User: The target is the bacterial nucleoside diphosphate kinase regulator.

Target sequence: MIKRKIYITEKDKVKLRNLFGKTLGMSNNDLKSMKELLEEIERAEVMTDENIDETVITMNSTFVVEDINTHKEYDYTIVYPEFADSSKNKISILAPVGTALLGYKVGDIVEWSVPAGKRKFRIKEMLYQPEAAVKSLNKVK

Starting minibinder: SPNYMKFKDEKDFKRTMYGKIREFKKKHGNNLKKIYEFVGYFQSKLPEKQFDKFLILFLEVYLE

Computed backbone of the complex, before any changes:
């Protein structure tokens, strides 16, 4: 199966690798998600915070996706599991949508499975990328 | 590093790691303290790329 290359920061790679130990007491679905995530991280191109493109979905990024067929838009923030809060659209990296989106860029089309079948989404807009925000503050200095 | 484990090829690496992980799971199950010690040992004995592959193999065994 051909997997698209993703981009990840060194900091996120380290933290996501460390999540491994915390998932071992969790459900089989969380273990499956962790395995898929580790496979993506193993293939990912690793970037510094300074070099990562500002449109890449990184941990704690907030962004808009659009369902290609319905044109309905959804705001998501991808977070570590302990910070998940569906009422604020904070989606765990171990949820299917989080696992599917990490490391892709604005403009990319991504698929993931829902109970009703496969759905295609376009990553429409980056609202907040932590790495870009830090770079903006450092330019003032 | 001078203390890394050596393998003939990828097939040898996978076979060896599966064997060690299955033996570990049989003896220790889901004991988190033991898992941290086991994983930490291999983190010190494998180059980063092989260690990342080891973690994937570990989860494959636990998901069997």
């Amino acid at each position: 199966m051909i997997k698209r290359k993703i981009y990840i920061t060194e900091k996120d790679k380290v933290k996501l690798r460390n999540l491994f130990g915390k998932t071992l007491g969790m459900s089989n679905n969380d273990l499956k998600s962790m395995k898929e995530l580790l496979e993506e991280i193993e293939r990912a191109e690793v970037m510094t915070d300074e070099n990562i493109d500002e449109t890449v979905i990184t941990m704690n990024s907030t962004f808009v996706v659009e369902d290609i067929n319905t044109h309905k838009e959804y705001d998501y923030t991808i977070v570590y599991p302990e910070f998940a809060d569906s009422s604020k659209n904070k989606i765990s990296i171990l949820a299917p949508v989080g696992t599917a989106l990490l490391g892709y860029k604005v403009g990319d089309i991504v698929e993931w499975s829902v109970p009703a079948g496969k759905r295609k989404f376009r990553i429409k807009e980056m609202l907040y990328q932590p790495e870009a925000a830090v770079k903006s503050l450092n330019k003032v200095k | 590093s001078p203390n890394y484990m050596k393998f003939k090829d990828e097939k040898d690496f996978k076979r060896t790691m599966y064997g060690k992980i299955r033996e570990f799971k049989k003896k220790h199950g889901n004991n988190l303290k033991k898992i941290y010690e086991f994983v930490g040992y291999f983190q010190s004995k494998l180059p980063e790329k092989q260690f990342d592959k080891f973690l994937i193999l570990f989860l494959e065994v636990y998901l069997e």

Reply: Every structure and binding outcome discussed here is a computational prediction, not a measurement.

User: Does changing the binder's Leu55 to Gln make it bind more strongly?

Reply: No, it is predicted to be weaker. Leu55, on binder helix 3, rests against the target's Arg17 and Phe20, while Gln keeps only Phe20. The binder's Asp52 also settles against Arg17 but loses its salt bridge to target Lys13. A polar amide probably suits the aromatic ring less well than leucine does. The starting design remains the running best.

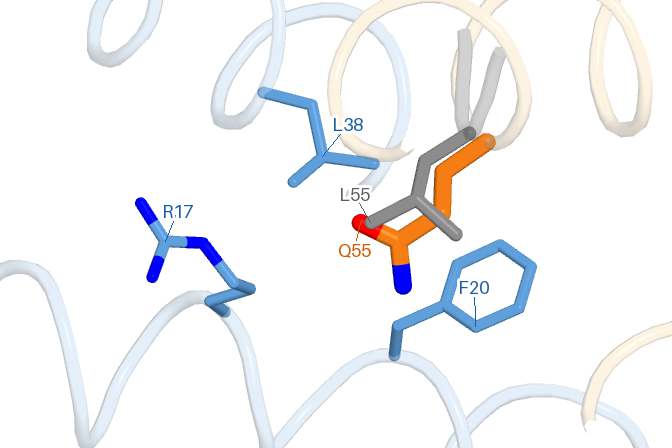
Leu55 to Gln, with the old side chain in gray, the new in orange, and target Arg17, Phe20 and Leu38 in blue. Only one of the repeated predictions is pictured each time, with dashes for its possible hydrogen bonds; the description keeps to bonds found in a majority of the models.

User: How would you describe the impact of Leu63 to Gln?

Reply: Strongly negative, most likely. Near the end of helix 3, Leu63 nestles among the target's Asn28, Leu31, Lys32 and Lys35. With Gln, no reliable bound arrangement emerges. Lysine stems are hydrocarbon, so this patch may be greasier than its charges suggest.

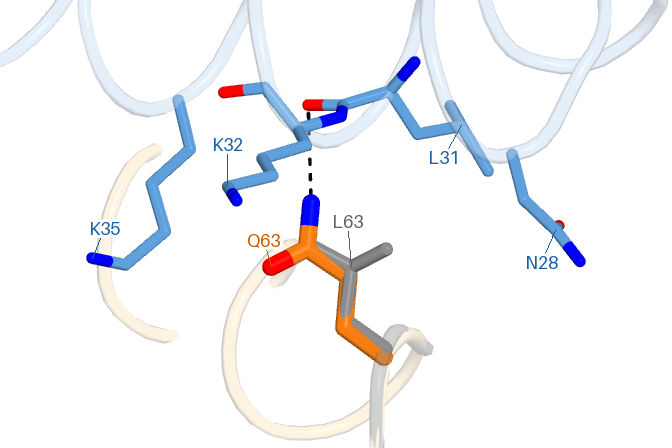
Leu63 to Gln, beside target Asn28, Leu31, Lys32 and Lys35.

User: After Lys20 to Leu, how well does the design bind?

Reply: Probably about as well as before. Neither side chain makes lasting contact with the target from this helix 1 position, which may be why losing the charge matters little. Lys20 stays.

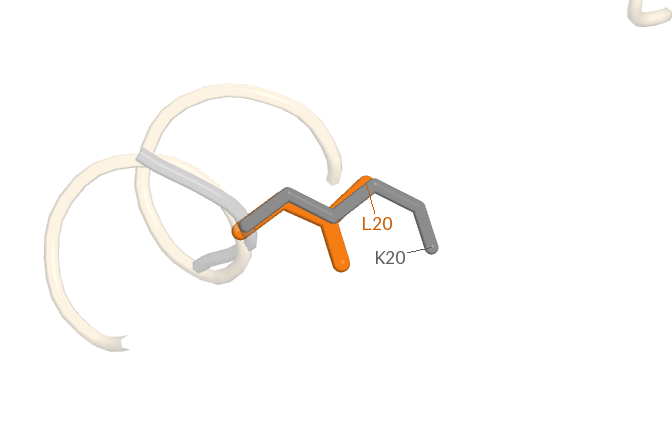
Lys20 to Leu, with no target residue near enough to draw.

User: Characterise the effect of Leu63 to Asn.

Reply: Very unfavourable: predicted binding suffers badly, and the binder's placement becomes uncertain. Asn is close to leucine in size but polar, which suggests that bulk alone cannot replace the nonpolar contact with target Leu31 and the nearby lysines.

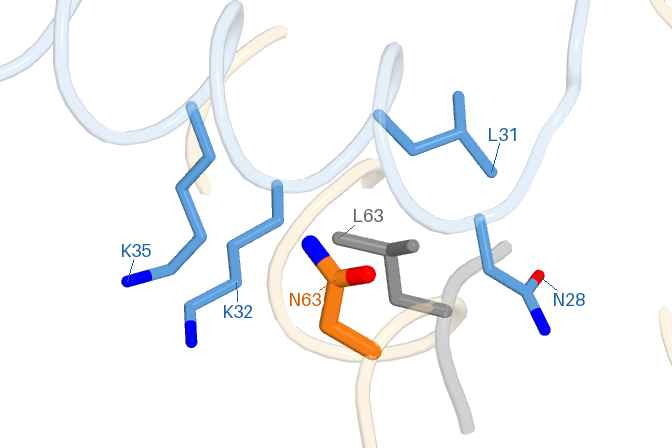
Leu63 to Asn, with target Asn28, Leu31, Lys32 and Lys35.

User: With Ile56 to Leu, would the binder hold on more firmly?

Reply: No, far less firmly, by the prediction. Ile56, on helix 3, lies against the target's Lys35, Leu38 and Glu39, whereas the Leu variant gives no dependable complex. These side chains are isomers, so shape is the likely issue: isoleucine branches next to the backbone, leucine one carbon further out.

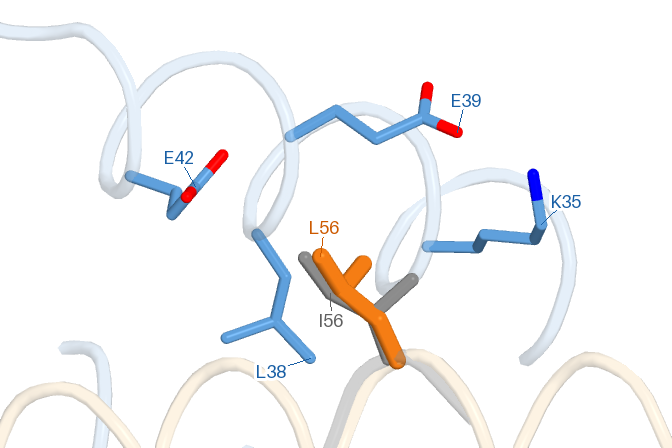
Ile56 to Leu, facing target Lys35, Leu38, Glu39 and Glu42.

User: Is the Leu63 to Tyr variant a stronger binder than the running best?

Reply: No, it is expected to be much weaker. Leucine's fit between target Leu31 and the lysines gives way to an unresolved binding mode. Tyrosine offers plenty of nonpolar surface, but its hydroxyl-tipped ring may be too large or too polar here.

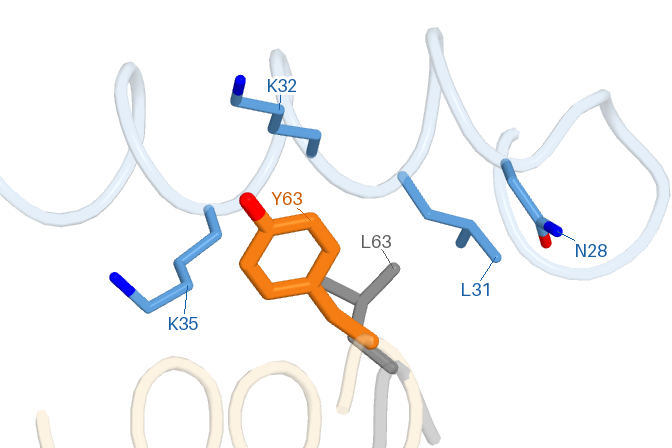
Leu63 to Tyr, near target Asn28, Leu31, Lys32 and Lys35.

User: What impact does Ile56 to Val have?

Reply: Negative, most likely. Val still touches the target's Lys35, Leu38 and Glu39, so the contacts alone do not explain the drop. It keeps isoleucine's branching but is one carbon smaller, and perhaps fills the space less completely.

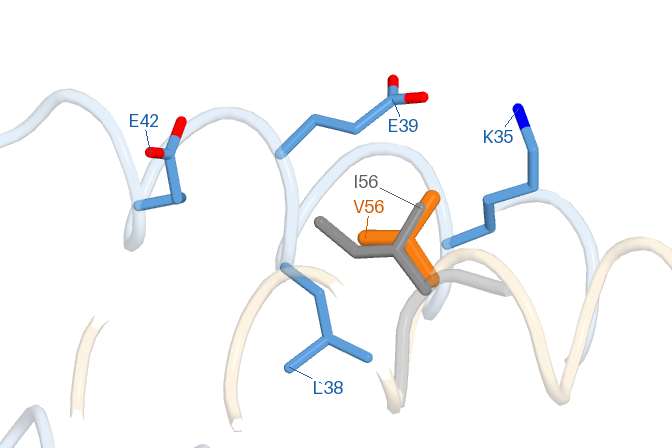
Ile56 to Val, alongside target Lys35, Leu38, Glu39 and Glu42.

User: How well does the binder do after Ile56 to His?

Reply: Probably far less well than before. It cannot be placed on the target with confidence. A flat, polar ring is plausibly a poor replacement for isoleucine against target Leu38.

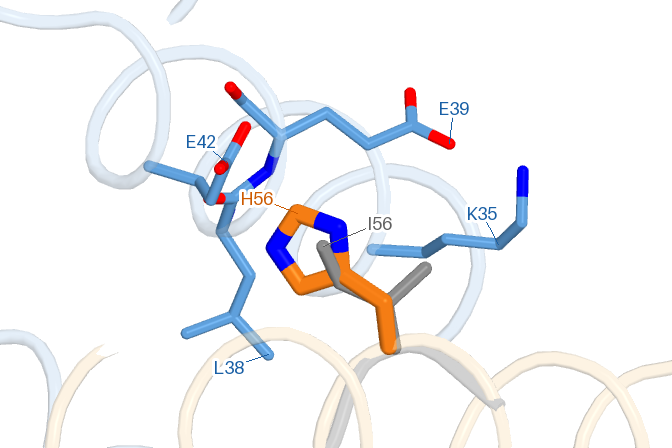
Ile56 to His, laid onto the earlier design's pose, with target Lys35, Leu38, Glu39 and Glu42.

User: Characterise what Leu55 to Pro does to binding.

Reply: It is highly unfavourable in the prediction, with no trustworthy bound structure. Proline lacks the backbone hydrogen that a helix needs for hydrogen bonding, so it may distort helix 3 as well as remove leucine's packing against target Arg17 and Phe20.

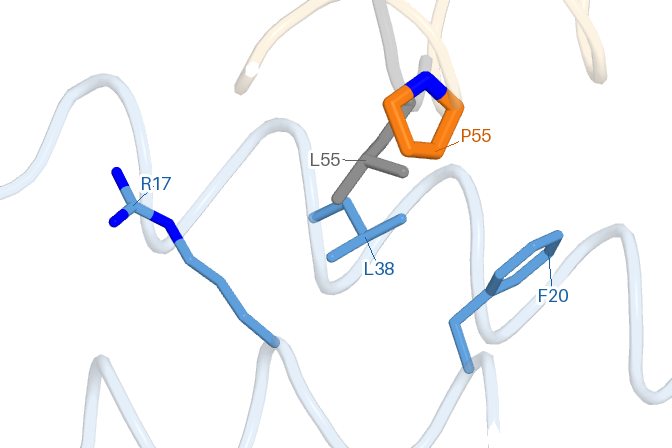
Leu55 to Pro, beside target Arg17, Phe20 and Leu38.

User: Would Leu55 to Asn give a firmer hold?

Reply: No, a much looser one is predicted, and the new contacts cannot be read reliably. Like Gln, Asn puts an amide where leucine meets target Phe20. Its shorter reach and lower helix propensity may explain the larger loss.

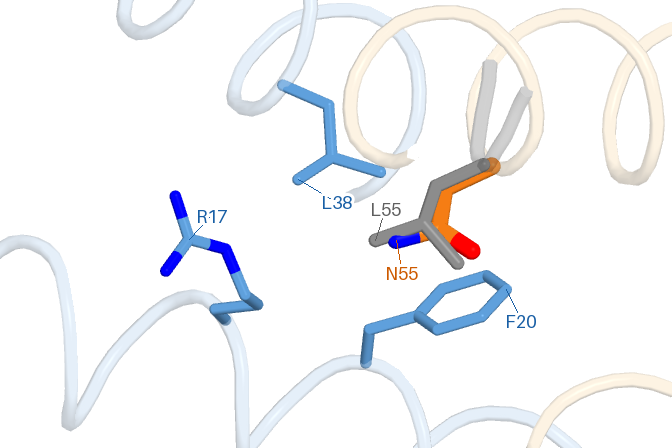
Leu55 to Asn, with target Arg17, Phe20 and Leu38.

User: Is the Leu59 to Arg variant stronger than the running best?

Reply: No, it is computed to be far weaker. Leu59, on helix 3, sits against the target's Phe20, Met34 and Lys35, while the Arg variant finds no convincing position. Burying a long, positive side chain on nonpolar residues next to a lysine is probably costly.

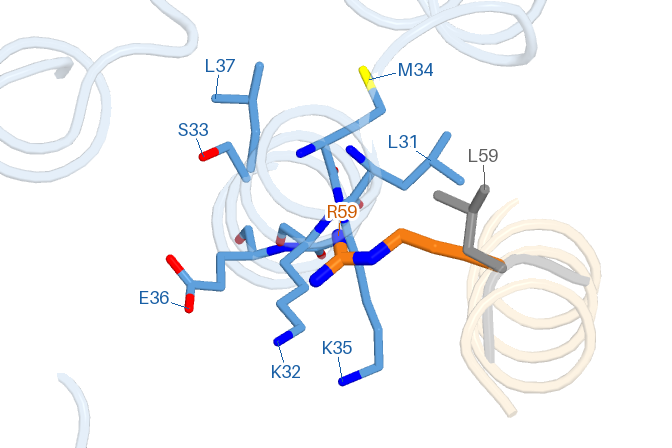
Leu59 to Arg, laid onto the earlier design's pose, with target residues including Leu31, Met34 and Lys35.

User: How would you describe the impact of Leu32 to Ile?

Reply: Negligible, most likely. Both side chains reach the target's Leu24 from binder helix 2, so this contact seems to tolerate a change in branching. The starting design is still the running best.

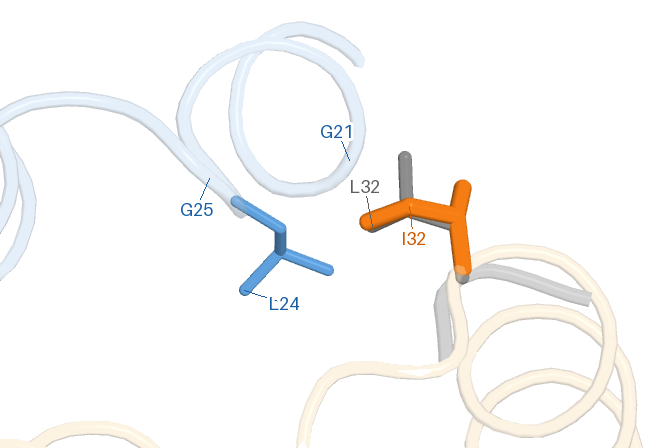
Leu32 to Ile, near target Gly21, Leu24 and Gly25.

User: After Asp52 to Leu, how well does the design bind?

Reply: Probably better than before. Asp52, on helix 3, forms salt bridges with the target's Lys13 and Arg17. Leu gives these up and instead leans on target Ile41 and Glu42. Exposed salt bridges compete with water, so covering nonpolar surface may be worth more here. This variant becomes the running best.

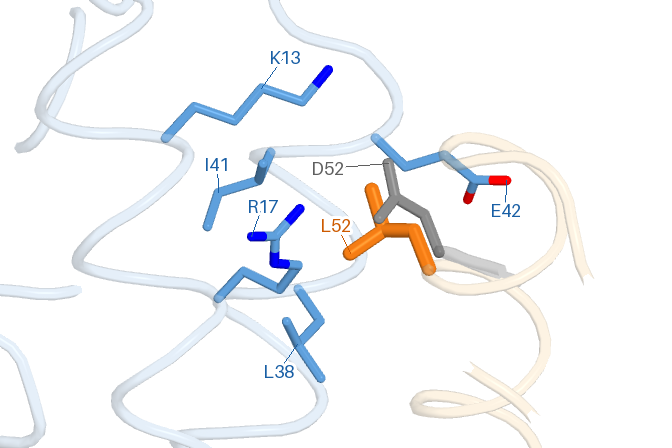
Asp52 to Leu, among target Lys13, Arg17, Leu38, Ile41 and Glu42.

User: Characterise the effect of adding Tyr36 to Lys.

Reply: Neutral: predicted binding is essentially unaltered. Tyr36, on helix 2, contacts the target's Gly21 and Leu24 and hydrogen-bonds to the Gly21 backbone, whereas Lys only grazes Leu24. The contacts do not explain why that loss costs so little. The running best keeps Tyr36.

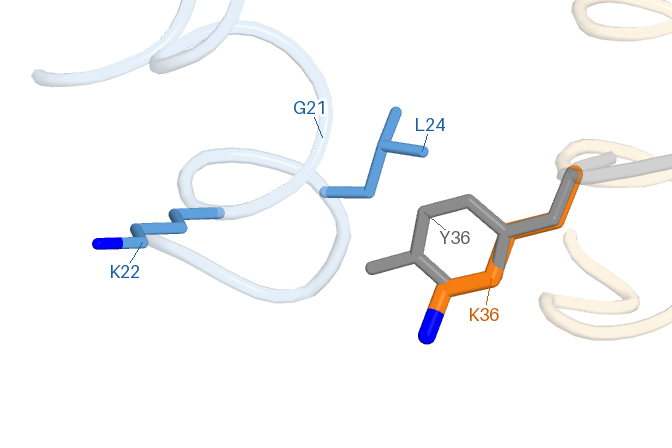
Tyr36 to Lys, beside target Gly21, Lys22 and Leu24.

User: With Ile35 to Met, would the binder grip the target more firmly?

Reply: Yes, more firmly, according to the prediction. Both side chains meet the target's Leu24 from helix 2, and the longer, more flexible methionine may fit it more closely. The binder's Leu63 also recovers the contact with target Lys35 that it has in the starting design. Met35 joins Leu52 in the running best.

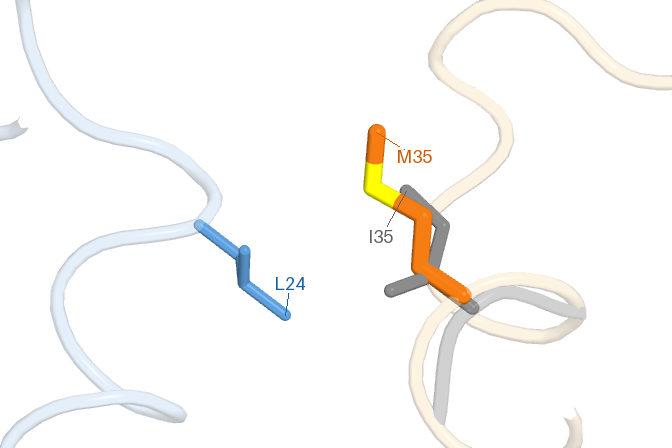
Ile35 to Met, next to target Leu24.

User: On this background, does Leu55 to Pro make a stronger binder?

Reply: No, it is modelled as far weaker, as in the earlier proline round. Pro touches target Leu38 in place of Phe20. The binder's Met35 leaves target Leu24 for Phe20, and its Tyr36 also meets Phe20, moving its hydrogen bond from the backbone of target Gly21 to that of Thr23. Binder Leu52 loses a contact with target Leu38. A distorted helix 3 may be shifting the whole interface, and Leu55 stays.

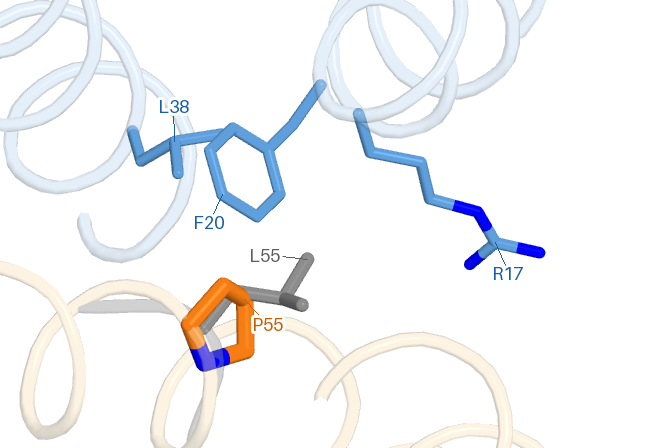
Leu55 to Pro, shown with target Arg17, Phe20 and Leu38.

User: Which design is best overall?

Reply: The one carrying the substitutions Asp52 to Leu and Ile35 to Met. It is predicted to bind far better than the start, with a confidently modelled interface.

Final sequence: SPNYMKFKDEKDFKRTMYGKIREFKKKHGNNLKKMYEFVGYFQSKLPEKQFLKFLILFLEVYLE

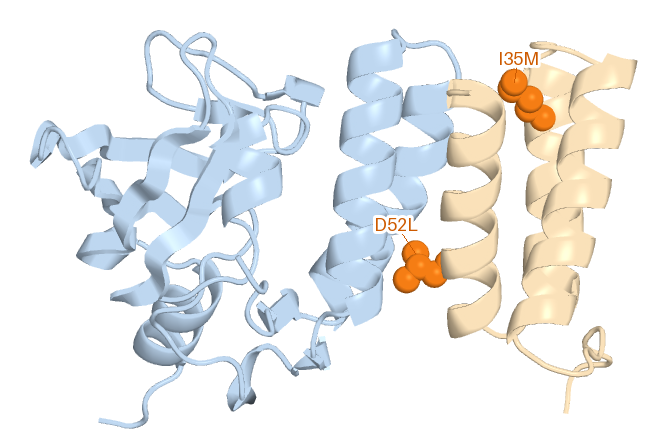
The final complex, with the target in pale blue, the binder in pale orange, and the side chains changed from the start as orange spheres.

User: What does this target want from a binder?

Reply: The predictions favour a nonpolar stripe along binder helix 3. Leu52 covers target Leu38, Ile41 and Glu42, and outperforms a salt-bridging Asp. Leu55 and Leu59 meet target Phe20, Ile56 lies against target Leu38, and Leu63 sits between target Leu31 and the neighbouring lysines. Shape appears to matter too, since even Leu or Val falls short at position 56. The binder's Glu48 and Lys53 form salt bridges with target Arg17 and Glu42 respectively, though no round tests their value.

Binder helix 2, around target Leu24, looks more forgiving. Met is favoured over Ile at position 35, while Leu or Ile at 32 and Tyr or Lys at 36 fare about equally.

The predictions argue against amides at binder positions 55 and 63, His at 56, Arg at 59, Tyr at 63, and a helix-breaking Pro at 55.